The target is a bacterial protoporphyrinogen IX dehydrogenase (menaquinone).

Target sequence: MSGTVLVAYASKSGTTTEVARRIGACLREEGLPVEVRRAAEVTSLEGYRAVVLGSAVRMGQWLPEARRFVGRFSEALRERPVAIFTVHLLARENSDESRAQRESYTAPIRACLTPVSEAFFAGRLELARLSFGERFISRMVKAEEVDARDWEAVCAWAREVAARVKG

Starting nanobody, numbered sequentially along the chain: QVQLVESGGGLVQAGGSLRLSCAASGRTDSILAMGWFRQAPGKEREFVAVVSWSDGSTDYAHSVKGRFTISRDNAKNTVYLQMNSLKPEDTAVYYCAVLINRGGVADFAYWGQGTQVTVSS

Backbone model:
């Protein structure tokens, strides 16, 4: 009866891909049929009852792939439940300034659609993925692999989204 | 934990100069670098210049080398961008950003609201 939930994402380093896959798995545990796909690979929203859309952040913005997805499908997205998530290190901070900065990342998305839920999740940064000043940055910071992802929080949010999609 | 306020934008004739300023406030002890980025209408945001907070070393986008100079005043937590020989293609909103370290992870995490620079021909 009900259609598939699409989890669409844009990722630079694979971190957001892993978050999207976990969201998909948690939604499937809630009894929903789910496809997890890169936003750039989606050509139509037909057959999807709801969309969970997520992106990493680069230069203070969602990735271009995710922004283009919203532009291409804006009308269709407004006609169904949409939840959004952002992967960025500021998810770990709880000051007024960090909240305002996180909100600025998604304000352009919220100008185009009204998500049923929004979440921010911490990720893993790869310094070598910076297209400018990579050598500059590497001199100032010892590279450390840090995985700050909170998989229980990701799944709790996915369950909330599932409830909103079913209702 | 950091607030950024840009100033110094405006309208200028091609060949002219402007100086942008960006003051950082709040928790500034974790600043590694400050930089300038820009975004023209309909275009993607791009890097312009960056300066290290510890040793003053700099880097620039190729399109602005020789024309723009970034500098810092650590005592005032302020970065400047001197823009000379301005061209119409420099027209954009200019954003200040702070590179911070959180638990071994560095990113330009805090951004100003932007200041408009318009270069008329």
């Amino acid at each position: 009866m009900s259609g598939t939930v699409l989890v669409a994402y844009a990722s630079k380093s694979g971190t957001t891909t892993e978050v999207a896959r976990r969201i998909g798995a948690c939604l499937r545990e809630e009894g929903l049929p789910v496809e997890v796909r890169r936003a750039a690979e989606v050509t139509s929203l037909e057959g999807y009852r709801a969309v969970v859309l997520g992106s990493a952040v680069r230069m203070g913005q969602w990735l271009p792939e995710a922004r283009r997805f919203v532009g291409r499908f804006s009308e269709a997205l407004r006609e169904r439940p949409v939840a959004i998530f952002t992967v960025h290190l500021l998810a770990r901070e709880n000051s007024d300034e960090s909240r305002a900065q996180r909100e600025s990342y998604t304000a352009p998305i919220r100008a185009c659609l009204t998500p049923v839920s929004e979440a921010f999740f911490a990720g893993r940064l790869e310094l070598a993925r910076l297209s400018f000043g990579e050598r500059f940055i590497s001199r100032m910071v010892k590279a450390e692999e840090v995985d700050a992802r909170d998989w229980e929080a990701v799944c709790a949010w996915a369950r909330e989204v599932a409830a909103r999609v079913k209702g | 934990q950091v607030q950024l306020v840009e100033s110094g934008g405006g309208l200028v004739q091609a060949g002219g100069s402007l100086r942008l300023s960006c003051a950082a406030s709040g928790r500034t002890d974790s600043i590694l670098a400050m930089g300038w980025f820009r975004q023209a209408p309909g275009k993607e945001r791009e890097f312009v210049a960056v300066v290290s907070w510890s040793d003053g070393s700099t880097d620039y986008a190729h399109s602005v080398k020789g024309r723009f100079t970034i500098s810092r005043d650590n005592a005032k937590n302020t970065v400047y961008l001197q823009m000379n020989s301005l061209k119409p293609e420099d027209t954009a909103v200019y954003y200040c950003a702070v590179l911070i370290n959180r638990g071994g992870v560095a990113d330009f995490a805090y951004w100003g609201q932007g200041t408009q620079v318009t270069v008329s021909s």

All structures and binding effects here are computed and would need experiments to confirm them.

## Position 59

What does D59L do in the binder's CDR2? It is expected to enhance affinity, making this mutant the incumbent, the design that further substitutions build on. Both side chains touch target Phe136, but leucine probably suits that aromatic surface better than a charged carboxylate. Binder Asp55 also gains a salt bridge to target Arg139.

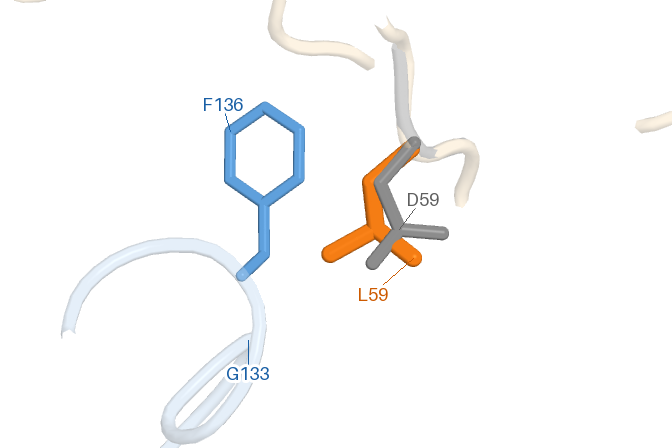
D59L, with the old side chain gray, the new one orange, and target Gly133 and Phe136 blue. Only one of the repeated predictions is pictured each time, with dashes for its possible hydrogen bonds; a bond that most other predictions lack is treated as absent in the text.

## Position 102

How does R102K fare in CDR3? Computed binding goes down. Arginine lies against target Leu89 and forms a salt bridge with Glu93, whereas the lysine mutant cannot be placed reliably. Positive charge alone seems insufficient.

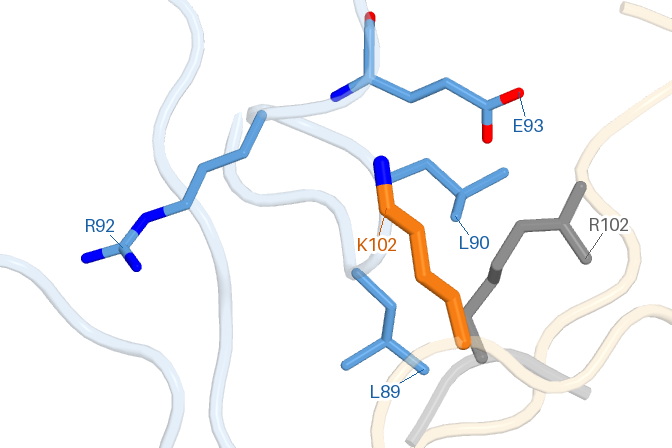
R102K beside target Leu89, Leu90, Arg92 and Glu93.

## Position 109

What happens when A109G removes a methyl group from CDR3? The modelled interface deteriorates. Alanine touches target Leu90 and makes a backbone hydrogen bond to Tyr105, while glycine only grazes Gln101. The binder shifts, and its Phe37 and Phe47 leave target Phe132, suggesting that alanine steadies this arrangement.

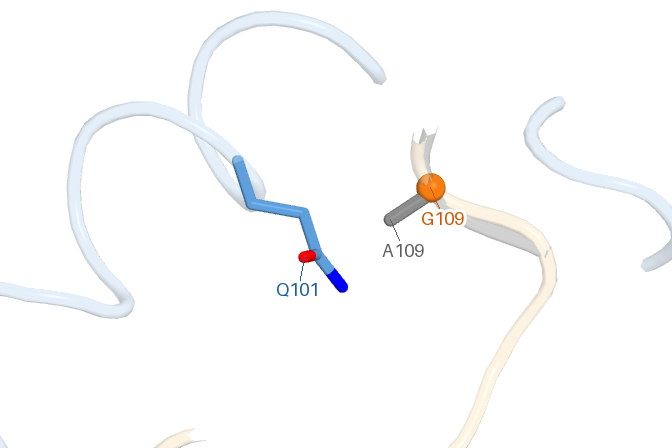
A109G near target Gln101, with the old binder laid onto the new pose.

## Positions 33, 52 and 101

What comes of A33P/S52A/N101H? It is computed to be strongly unfavorable. Binder Ala33 rests on target Met140 beforehand, while binder Ser52 and Asn101 make only glancing contacts. The mutant has no dependable pose, so no single substitution can be blamed.

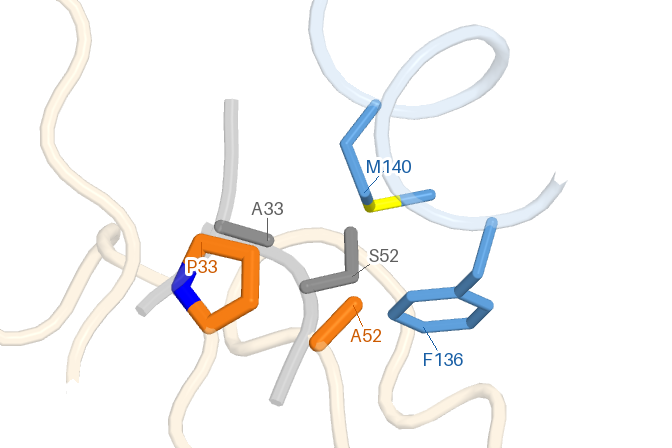
A33P and S52A with target Phe136 and Met140.

## Glutamine at 107

How does the interface respond to D107Q in CDR3? Computed binding drops sharply. Aspartate hydrogen-bonds to target His88, and with glutamine no convincing placement emerges. That interaction may need the shorter side chain, its charge, or both.

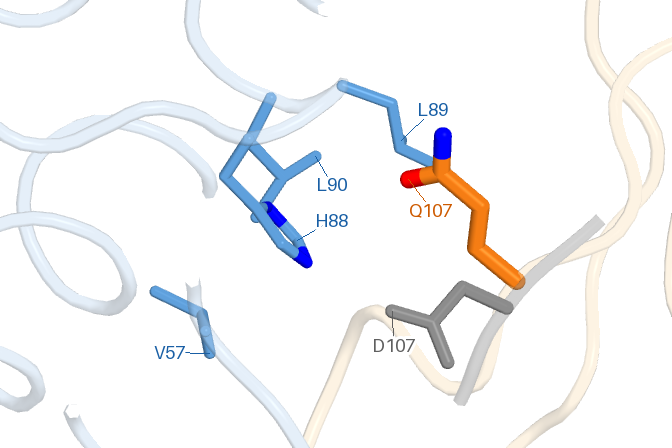
D107Q laid onto the earlier pose, near target His88, Leu89 and Leu90.

## Phenylalanine at 107

What about D107F at the same spot? It is expected to reduce affinity. The ring lies against target His88, Leu89 and Leu90, but the hydrogen bond disappears, as do polar links from binder Asp55 and Ser57 to target Arg139. The added packing apparently cannot repay those losses.

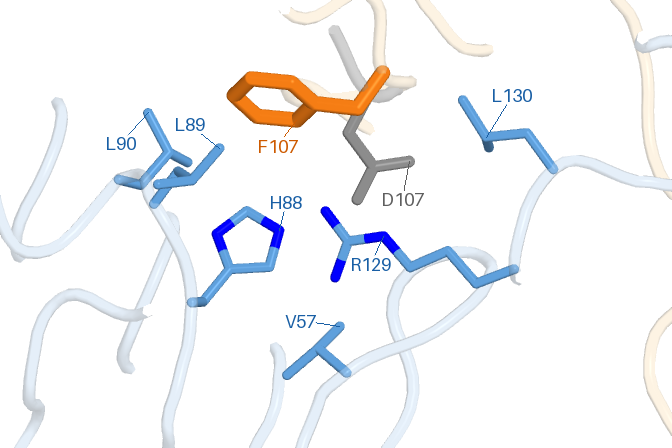
D107F among target Val57, His88, Leu89 and Leu90.

## Phenylalanine at 102

What is the effect of R102F? Computed binding stays about level, and the incumbent is retained. Phenylalanine gives up the salt bridge to target Glu93 but still touches that residue and Leu89, and adds Leu90. Given the lysine result, a broad, flat side chain may matter more here than charge.

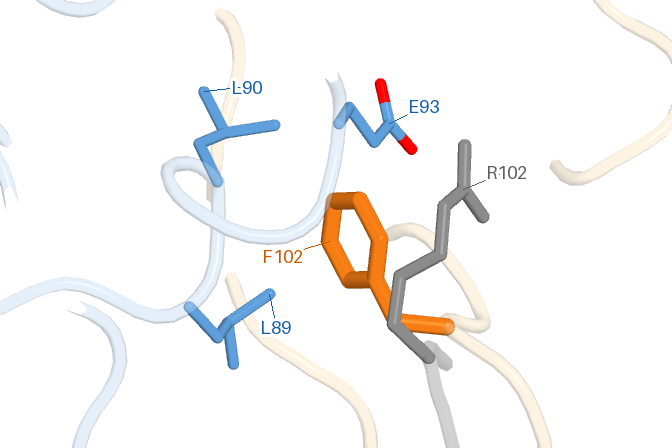
R102F with target Leu89, Leu90 and Glu93.

## Positions 99, 101 and 106

How does CDR3 take to L99N/N101H/A106D? The modelled interface improves, and all three join D59L in the incumbent. The pose shifts, with binder residue 99 moving from target Ile137 to Val141. Binder His101 hydrogen-bonds to target Glu93, where asparagine only brushed Val141. Binder residue 106 trades contact with Val141 for a backbone hydrogen bond to target His88. The new polar bonds plausibly help, though the individual contributions cannot be separated.

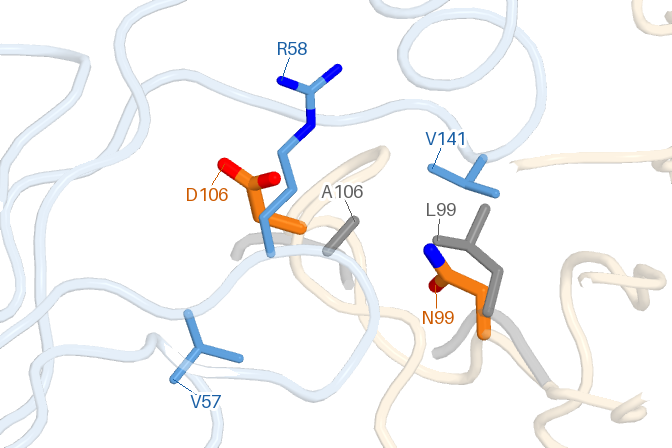
A106D and L99N near target Val57, Arg58 and Val141, with the old binder laid onto the new pose.

## Positions 59, 99 and 101

Where does L59D/N99G/H101N lead? Affinity is expected to fall steeply. Binder Leu59 spans Gly133, Phe136 and Ile137 on a target helix, but aspartate keeps only Phe136. In the shifted binder, Gly99 scarcely reaches target Ile137, and Asn101 lacks histidine's bond to target Glu93. Any of these losses could contribute.

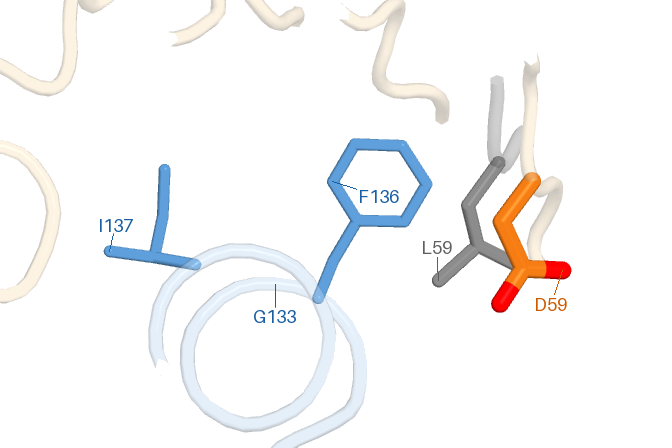
L59D with target Gly133, Phe136 and Ile137.

## Threonine at 52

What does the extra methyl of S52T do in CDR2? It is computed to be unfavorable. Either residue touches target Met140, but binder Leu32 loses target Val141 and binder Val50 loses target Ile137. The branched side chain may disturb its neighbors' fit against the helix.

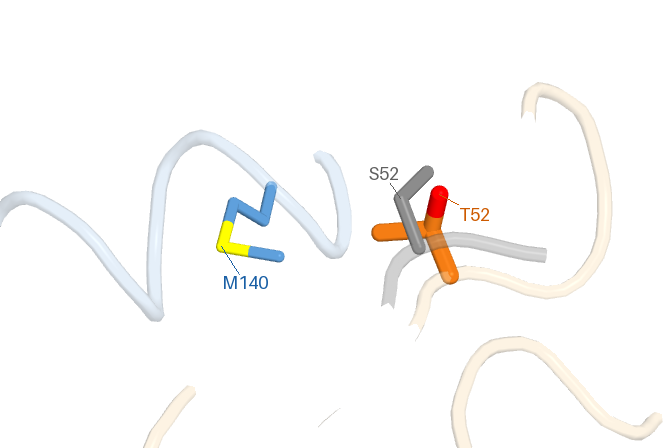
S52T beside target Met140.

## Position 104

How does G104T affect things? The modelled interface is essentially unchanged, so glycine stays. This CDR3 position only skims the target near Leu125 and Val141 with either residue, which may explain its tolerance.

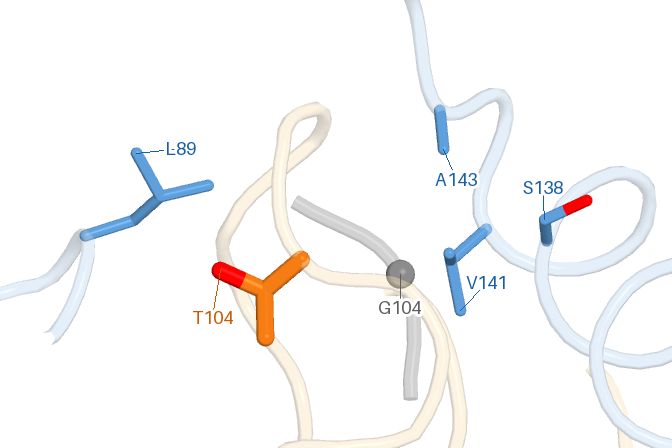
G104T near target Leu89, Ser138, Val141 and Ala143.

## Alanine at 52

What if S52A is made alone? Computed binding holds steady, and the incumbent keeps serine. Alanine preserves the contact with target Met140, so the hydroxyl appears dispensable. Taken with threonine, this suggests that small size is what counts.

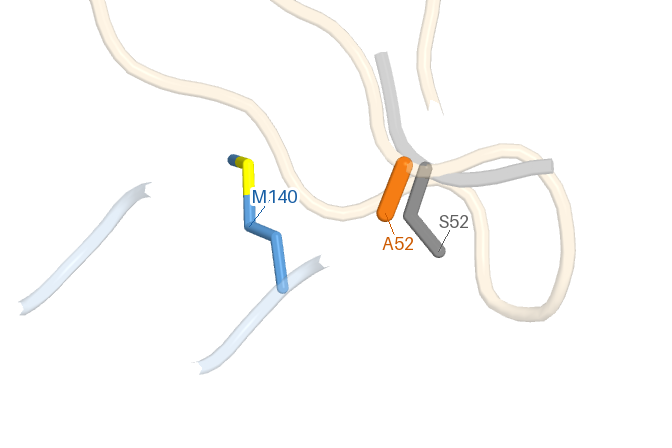
S52A next to target Met140.

## Positions 104, 108 and 110

What follows from G104T/F108I/Y110W in CDR3? The trio is expected to reduce affinity. Threonine reaches target Leu130, and binder residue 108 moves from target Ile137 to Leu89. Tryptophan covers target Glu97, Ser98 and Gln101 but lacks tyrosine's hydrogen bond to Glu93. Binder Asp106 also loses its bond to target His88 and sits near the similarly charged Glu134. Since G104T alone is neutral, the other substitutions or the combination are the likelier cause.

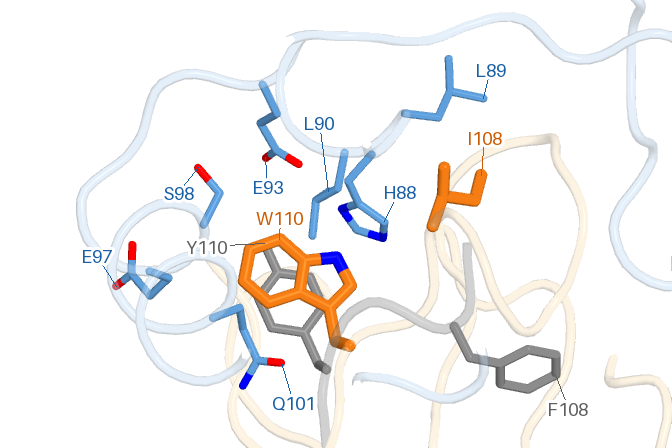
Y110W and F108I with target Leu89, Glu93, Glu97, Ser98 and Gln101.

## Positions 52, 59 and 102

How does S52Y/L59F/R102L compare? The modelled interface deteriorates severely. In the incumbent, Ser52 and Leu59 face the target helix bearing Phe136 and Met140, while binder Arg102 touches target Lys142 and shares a backbone hydrogen bond with Glu144. The mutant cannot be positioned with confidence, so crowding by the new rings is only a guess.

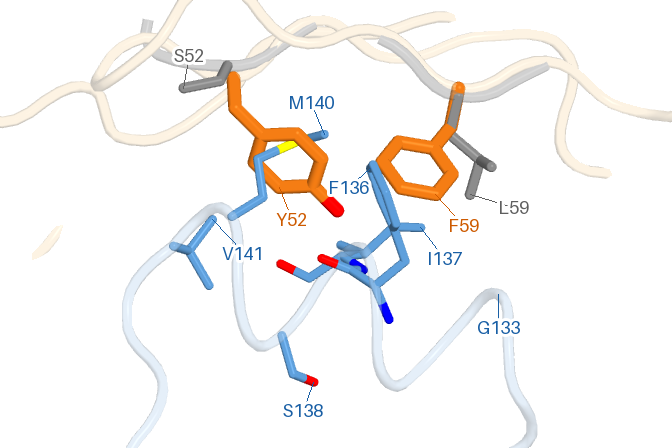
L59F and S52Y laid onto the earlier pose, near target Phe136, Ile137 and Met140.

## Glycine at 109

What does A109G do in the current incumbent? Computed binding goes up, and the substitution is carried forward. Alanine's packing against target Leu90 and backbone bond to Tyr105 fade to light contacts, and binder Asp106 loses its bond to target His88. However, binder Arg45, His101 and Asp107 gain contacts with target Met59, Leu90 and His88, respectively. Glycine may let the altered CDR3 settle in a way the earlier loop could not.

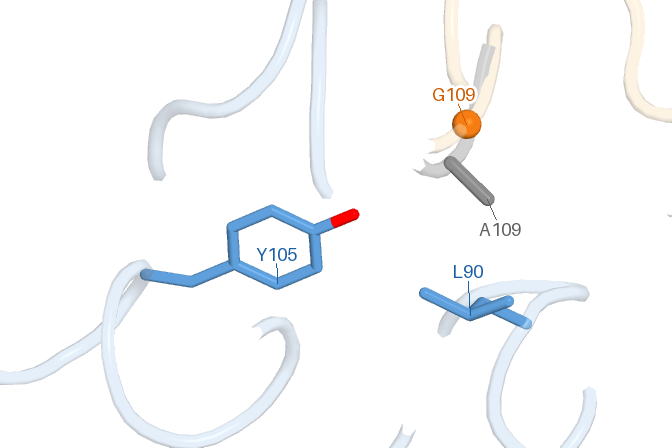
A109G with target Leu90 and Tyr105.

## Position 33

What does A33P do by itself in CDR1? It is computed to be unfavorable. Proline touches target Val141 instead of Met140. Binder Asn99 loses Val141, and binder Asp107 loses both its contact with target His88 and its hydrogen bond to the Leu90 backbone. The rigid ring may displace the neighboring CDR3.

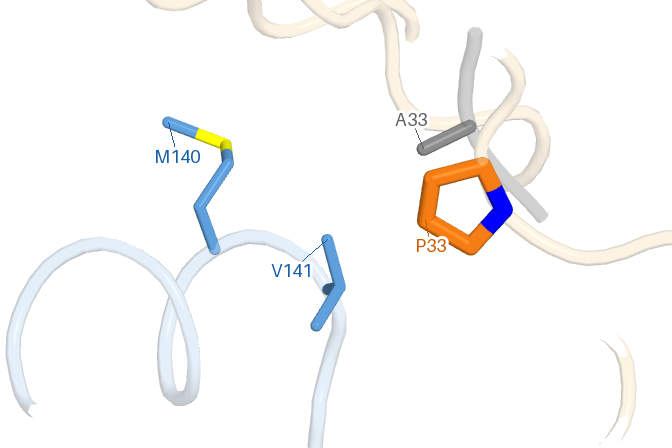
A33P beside target Met140 and Val141.

## Positions 52, 59 and 106

What results from S52T/L59I/D106E? Computed binding goes down greatly. Binder Asp106 now has a salt bridge to target Lys12 and a backbone bond to Met59. Glutamate trades these for a backbone bond to target His88 while staying near the negative Glu134. Isoleucine contacts target Phe136 and Met140 but gives up Gly133 and Ile137. Threonine keeps Met140, yet is unfavorable alone, so the damage is probably shared.

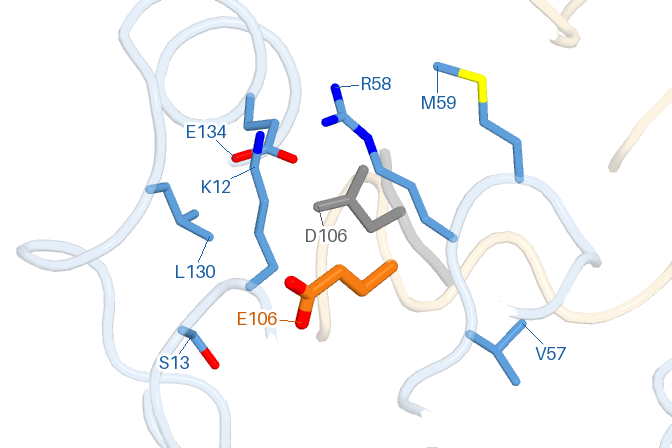
D106E near target Lys12, Arg58, Met59 and Glu134.

## The resulting design

The best design carries D59L/L99N/N101H/A106D/A109G. It is predicted to bind far better than the starting nanobody, with moderate confidence in the modelled interface.

Final sequence: QVQLVESGGGLVQAGGSLRLSCAASGRTDSILAMGWFRQAPGKEREFVAVVSWSDGSTLYAHSVKGRFTISRDNAKNTVYLQMNSLKPEDTAVYYCAVNIHRGGVDDFGYWGQGTQVTVSS

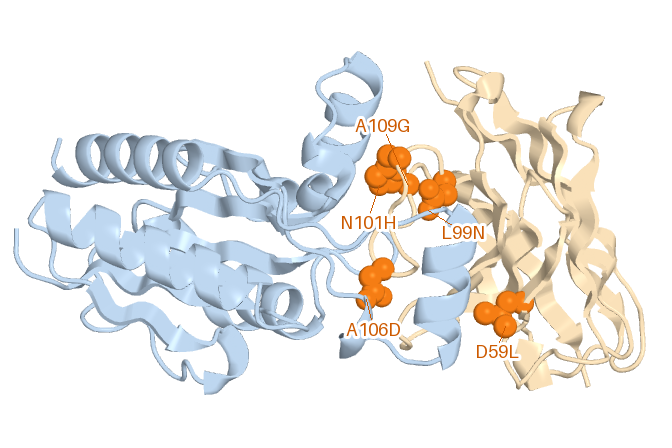
The final complex, with the target pale blue, the binder pale orange and side chains that differ from the start as orange spheres.

The predictions favor compact, mostly nonpolar side chains against the target helix from Gly133 to Val141: binder Leu59, Ala33 and serine or alanine at 52, supported by Leu32, Phe47 and Val50. In CDR3 they favor Asp107 by target His88 to Leu90, Tyr110 by target Glu93, and Asn99, His101 and Asp106 as a group, with the last reaching target Lys12. Framework Glu44 pairs with target Arg67, while framework Arg45 and Trp111 hold the target's Met59 loop.

In the binder, the models argue against proline at 33, threonine at 52, lysine at 102, and glutamine or phenylalanine at 107. Glycine at 109 is favored only after CDR3 has changed, so a substitution is best judged in the loop and pose it will occupy.